# Antibody Fv variants against a Sorangium YdhG-like domain-containing protein

The starting design was an antibody Fv that sat against the strands and adjoining loops of a YdhG-like domain-containing protein from Sorangium. The structures and binding effects described here, however plausible, were computed and not measured.

Target sequence: MSEDPAVAALLSEYPPAAQQLTLRVRKLLLRIIPDVHEHVFPGWRIISFRMGDAQKHQICWLAPQRFGVNLGFEHGAELPDPGGLLTGDAKRARNVHIRSAKDVDVAKIAALVAAAVELRRDR

Starting design: VH: QITLKESGPTLVKPTQTLTLTCTFSGFSMSSSDLQVSWIRQPPGKALEWLALIDYDDGKENNPSLKSRLTVTKDTSKNQVVLTMTNMDPVDTATYYCARSYYPDDDNYWGQGTLVTVSS VL: DIQMTQSPSSLSTSVGDRVTITCRASQGIGELVAWYQQKPGKAPKLLIYEASNLASGVASRFSGSGSGTDFTFTISSLQPEDVATYFCQQYYYTPYTFGQGTKLEIK

Numbering is sequential along each chain. Binder residues are marked heavy-chain or light-chain, and unmarked residues belong to the target.

At the centre of the starting interface, heavy-chain Y102 lay among target F41, W44, I46, Q58 and W61. Light-chain L32, Y91, Y92, Y93 and Y96 lined the target segment from F41 to W44, while acidic binder residues paired with target R45, R50 and R92. Each step was made on, and compared with, the best design so far, termed the template.

(1) The mutation light-chain S56E replaced a CDR-L2 serine that only grazed K91 and R92. With it, the binder was predicted to bind the target as before. The glutamate remained just as marginal, although heavy-chain D56 gained contact with R66. Merely placing an acid near this basic loop seemed insufficient, and the template was kept.

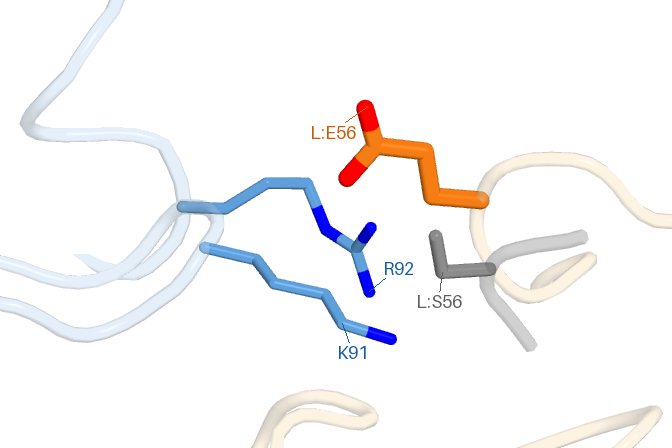
Light-chain S56E beside target K91 and R92, with the old side chain in gray, the new one in orange and target residues in blue. Each close-up shows one of several predicted models, with close polar atoms joined by dashes; a bond that most other predictions lack is treated as absent in the text.

(2) Light-chain E31T, in CDR-L1, removed a glutamate that formed a salt bridge with R50 and rested against Q55. The modelled complex appeared as stable as that of the template, which was retained. Threonine only brushed Q55, suggesting that the original ion pair had contributed little overall.

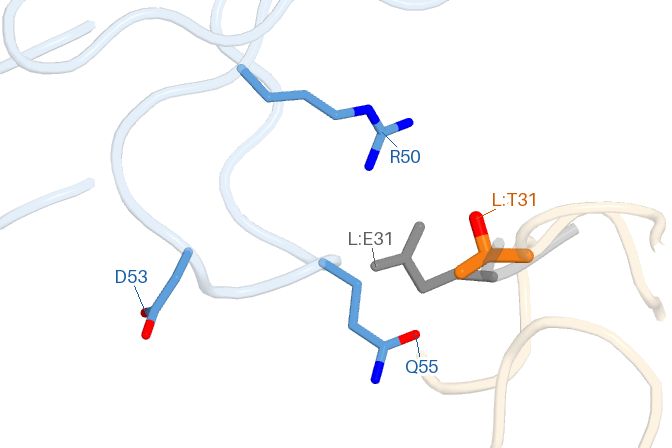
Light-chain E31T with target R50, D53 and Q55.

(3) Heavy-chain P103T altered a CDR-H3 proline lying against W61 and E74. The variant was predicted to perform on par with the template and was not adopted. Threonine hydrogen-bonded to Q58 instead, while heavy-chain D33 reached N95 and heavy-chain S100 lost its packing with W44. These gains and losses may have cancelled.

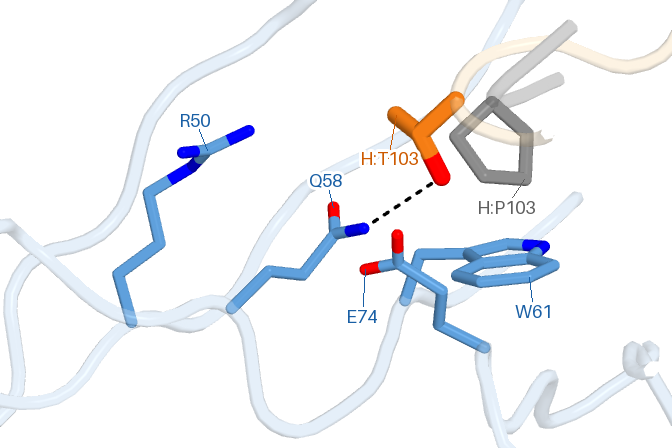
Heavy-chain P103T with target R50, Q58, W61 and E74.

(4) Heavy-chain Y101N exchanged a CDR-H3 tyrosine in contact with A90 for a smaller amide. This seemed to leave computed affinity where it was, and the template stood. Asparagine made only glancing contact with W44 and A90, so the aromatic ring was probably dispensable.

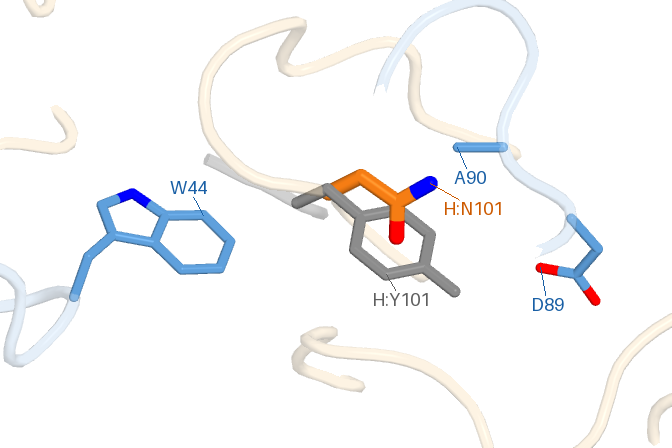
Heavy-chain Y101N with target W44, D89 and A90.

(5) Light-chain Y92W enlarged a CDR-L3 aromatic residue that leaned on F41. The binder was now predicted to bind far less readily, and the mutation was dropped. The complex could not be modelled reliably, leaving no contacts to explain the result. One possibility was that the indole did not fit beside F41.

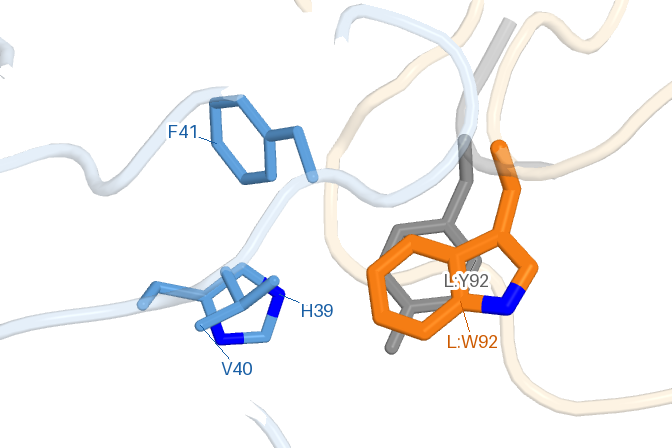
Light-chain Y92W with target H39, V40 and F41.

(6) Light-chain L32Y replaced a CDR-L1 leucine that also touched F41. Carrying it, the complex was computed to be far less stable, and the template was kept. Again no dependable binding arrangement emerged. The cause was therefore uncertain, though the longer, more rigid tyrosine may have crowded the same surface.

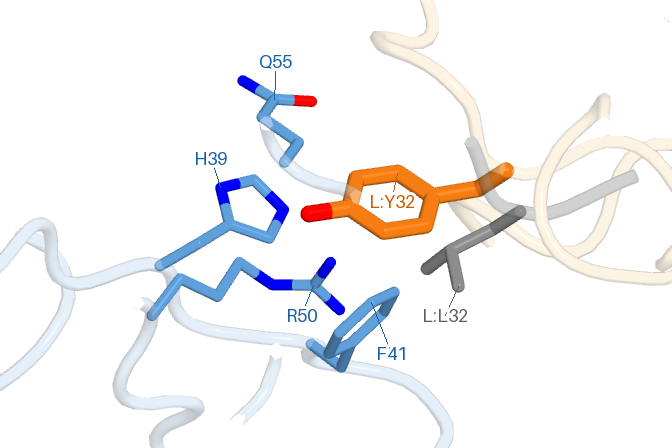
Light-chain L32Y with target H39, F41, R50 and Q55.

(7) Light-chain G30D added a side chain at a CDR-L1 position with no persistent target contact. The variant performed better in the predictions and became the template. The aspartate formed a salt bridge with R50, while light-chain E50 lost its own. Heavy-chain D56 also met R66 and hydrogen-bonded to its backbone, and heavy-chain Y102 bonded to Q55. The aspartate may have been a better-placed partner for R50 than light-chain E50, which lay near the like-charged E74.

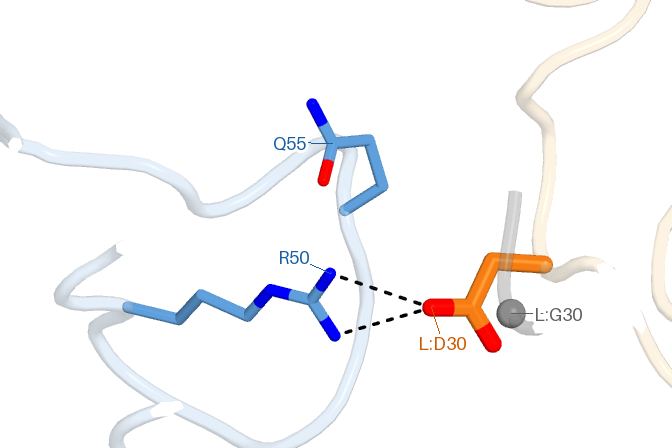
Light-chain G30D with target R50 and Q55.

(8) Heavy-chain D33L replaced a CDR-H1 aspartate that hydrogen-bonded to N70. Predicted affinity was left far higher, and the mutation joined the template. Leucine settled against I46 and W61. Elsewhere, heavy-chain D104 paired with R92, and some contacts lapsed, including the hydrogen bond from heavy-chain Y55 to Q65. The gain probably came from covering a hydrophobic patch with a nonpolar side chain in place of a carboxylate, which is costly to strip of water.

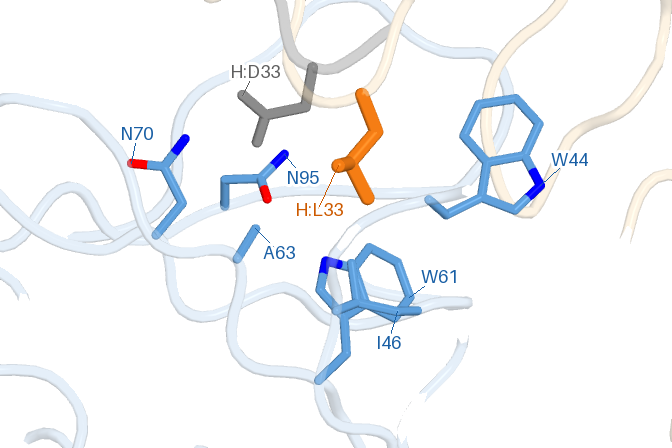
Heavy-chain D33L with target W44, I46, W61, A63, N70 and N95.

(9) Heavy-chain D106W changed a CDR-H3 aspartate that lay just within reach of K91. The resulting binder was expected to bind far less readily and was set aside. Tryptophan found no lasting target partner. Heavy-chain Y101 gained contact with A93, but heavy-chain D56 lost Q65 and R66, and light-chain Y92 lost P42. These scattered effects suggested that the aspartate had supported the loop's shape or charge, or that the indole distorted its surroundings.

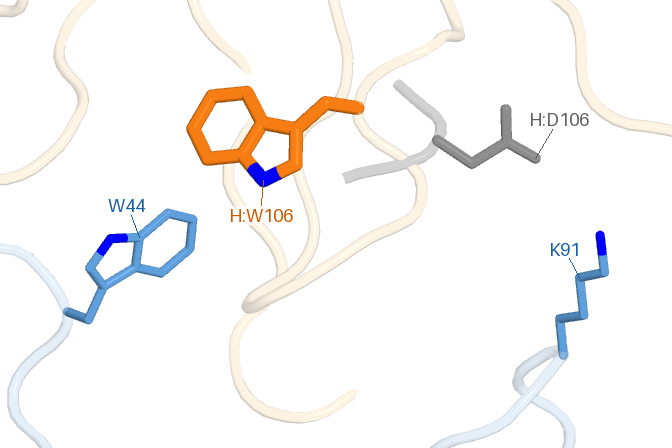
Heavy-chain D106W with target W44 and K91.

(10) Light-chain Y96T shortened a CDR-L3 residue that hydrogen-bonded to the backbone of G43. The modelled complex appeared far less stable, so the template was unchanged. Threonine did not engage the target, light-chain Y91 lost its packing and backbone hydrogen bond with W44, and light-chain D30 left F41, although heavy-chain S100 met W44. The tyrosine's reach probably helped seat the light chain on this segment.

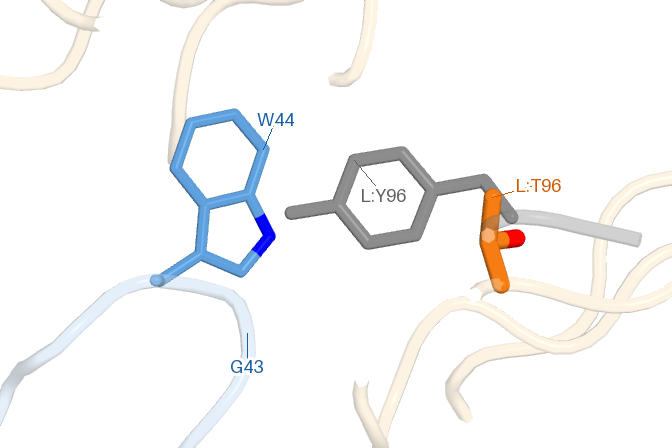
Light-chain Y96T with target G43 and W44.

(11) This step combined heavy-chain G58N, at a CDR-H2 glycine that skimmed R45, with heavy-chain Y101R, at the tyrosine resting on A90. The variant was predicted to perform far better, and both mutations entered the template. Asparagine lay against R45 and hydrogen-bonded to R66, arginine kept the A90 contact, and heavy-chain D54 lost its salt bridge to R45. The asparagine's new contacts offered a plausible explanation, but neither mutation was tested alone, so credit could not be divided.

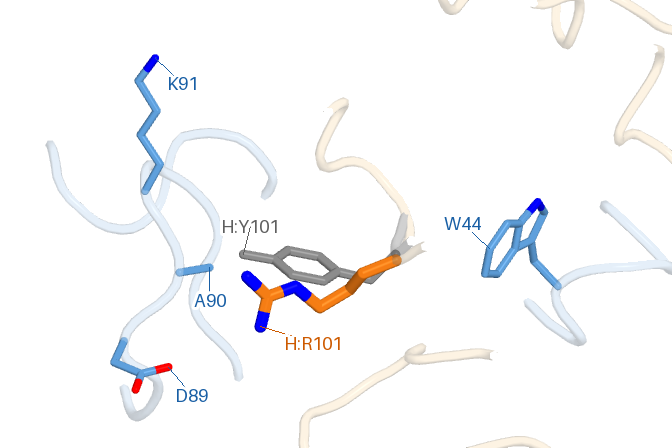
Heavy-chain Y101R with target W44, D89, A90 and K91.

(12) Heavy-chain R101Q was paired with light-chain Y92D. The arginine had touched A90, while the tyrosine had covered F41 and P42, hydrogen-bonded to H39 and made a backbone-to-backbone bond with G43. Computed affinity seemed to stay where it was, and neither mutation was kept. Glutamine only grazed W44, aspartate preserved just the backbone bond, and heavy-chain S32 lost its bond to N70. Read with step 5, this suggested that light-chain position 92 tolerated losing its ring better than gaining bulk.

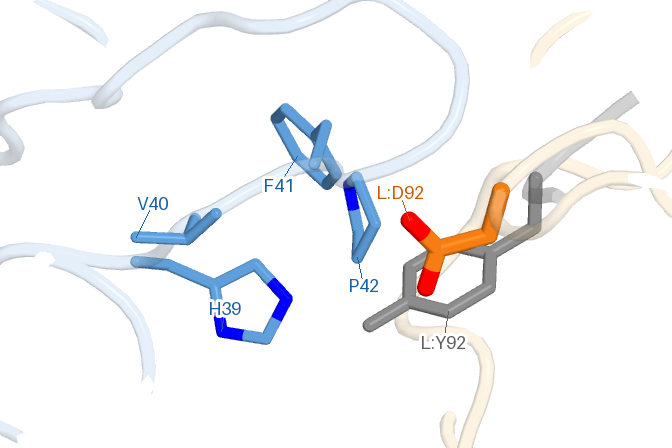
Light-chain Y92D with target H39, V40, F41 and P42.

(13) Heavy-chain S100D and Y102R were introduced together in CDR-H3. The serine had scarcely met W44, whereas the tyrosine had contacted F41, W44, I46 and W61 and hydrogen-bonded to Q58. With both, the complex was predicted to be far less stable, and the template was retained. The binder shifted, and each new side chain packed only with W44. Light-chain E50 regained R50, but heavy-chain contacts with A63, Q65 and N70 disappeared. Putting charges into a hydrophobic site while removing its central ring was the likely cause, though the mutations were not separated.

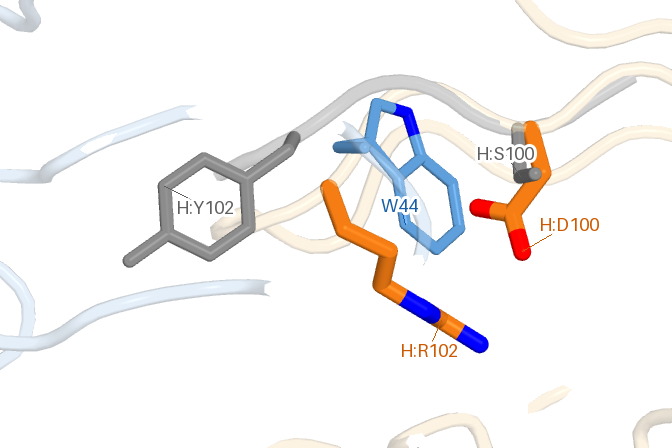
Heavy-chain S100D and Y102R beside target W44, with the old binder laid onto the new pose.

(14) Light-chain S52E and Y93F changed a CDR-L2 serine hydrogen-bonded to K56 and a CDR-L3 tyrosine lying on P42. In the predictions the variant performed on par with the template, which stayed in place. Glutamate made no regular target contact, and phenylalanine still covered P42. Neither the serine's bond nor the tyrosine's hydroxyl seemed essential.

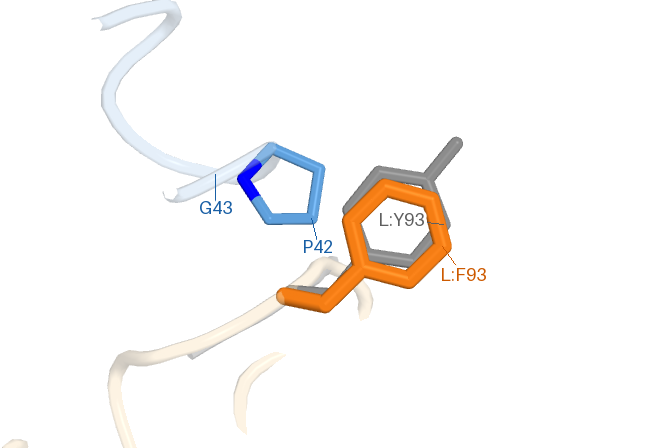
Light-chain Y93F with target P42 and G43.

(15) Heavy-chain S32N and R101W replaced a CDR-H1 serine bonded to N70 and the arginine against A90. The pair left predicted affinity lower and was not carried forward. Asparagine kept the hydrogen bond and pressed against N70 and N95, while tryptophan stayed on A90. Target W44 gained contact with heavy-chain S100 but lost its packing with light-chain Y91. Added bulk or the lost positive charge may have mattered, but the contacts gave no clear explanation.

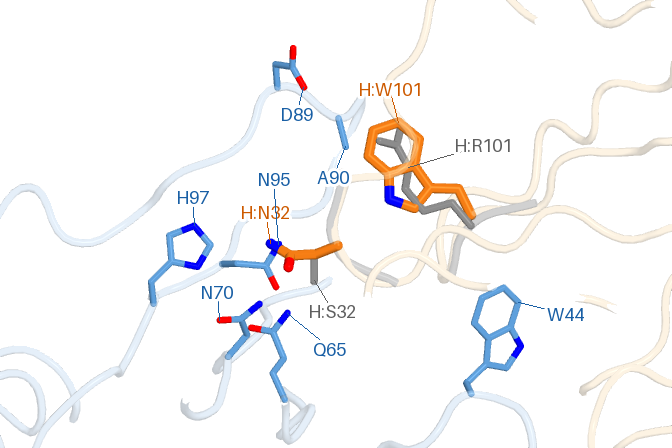
Heavy-chain S32N and R101W with target residues including W44, N70, A90 and N95.

(16) Heavy-chain P103R was combined with light-chain Y96L. The proline had rested on W61 and E74, and the tyrosine had lain against G43 and bonded to its backbone. The modelled complex appeared less stable than that of the template, and both were rejected. Arginine formed a salt bridge with E74 but approached the like-charged R50, and leucine did not hold the target. Heavy-chain D105 paired with K91, while contacts with A63 and N70 were lost. The result agreed with step 10 on the tyrosine's likely value, although charge repulsion could also have contributed.

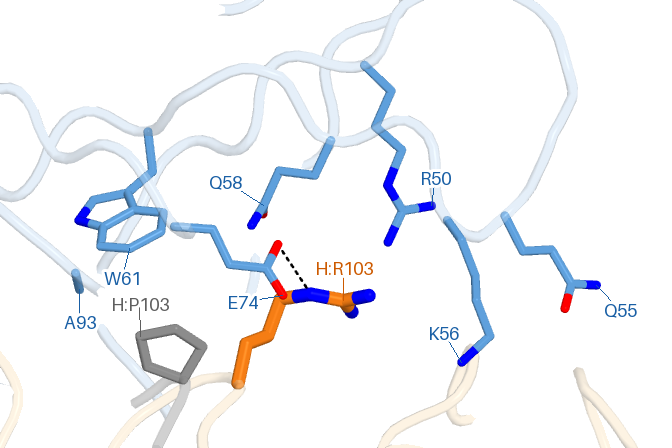
Heavy-chain P103R with target residues including R50, Q58, W61 and E74.

The best design overall was the template from step 11, carrying light-chain G30D and heavy-chain D33L, G58N and Y101R. Its interface was modelled with confidence, and it was predicted to bind far better than the starting design.

Final design: VH: QITLKESGPTLVKPTQTLTLTCTFSGFSMSSSLLQVSWIRQPPGKALEWLALIDYDDNKENNPSLKSRLTVTKDTSKNQVVLTMTNMDPVDTATYYCARSRYPDDDNYWGQGTLVTVSS VL: DIQMTQSPSSLSTSVGDRVTITCRASQGIDELVAWYQQKPGKAPKLLIYEASNLASGVASRFSGSGSGTDFTFTISSLQPEDVATYFCQQYYYTPYTFGQGTKLEIK

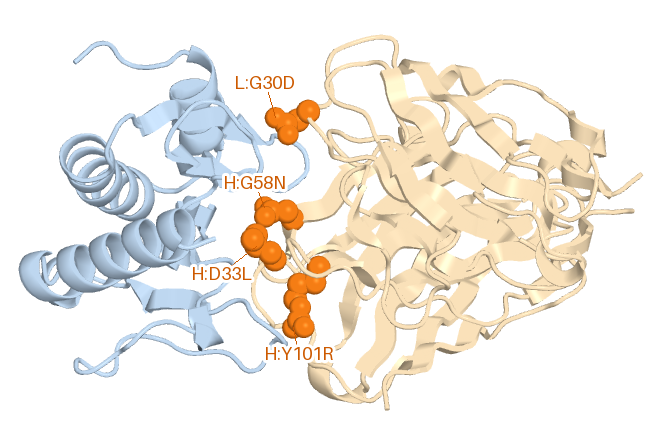
The whole final complex, with the target in pale blue, the binder in pale orange and side chains that differ from the start as orange spheres.

The predictions favored a binder that covered the target's hydrophobic surface at F41, W44, I46 and W61, with tyrosine at heavy-chain 102 and leucine at both heavy-chain 33 and light-chain 32. They also favored a tyrosine at light-chain 96, long enough to hydrogen-bond to the G43 backbone. Around this core they preferred an aspartate at light-chain 30 facing R50 and, as a pair, asparagine at heavy-chain 58 beside R45 and R66 with arginine at heavy-chain 101. Light-chain positions 31, 52, 56 and 93 tolerated the substitutions tried.

The predictions disfavored larger side chains beside F41 at light-chain 32 and 92, shorter ones at light-chain 96, and tryptophan in place of heavy-chain D106. They also went against paired charges at heavy-chain 100 and 102 and joint enlargement of heavy-chain 32 and 101. An added charge or contact was not enough in itself, and the favored designs kept a close fit around the target segment from F41 to W44.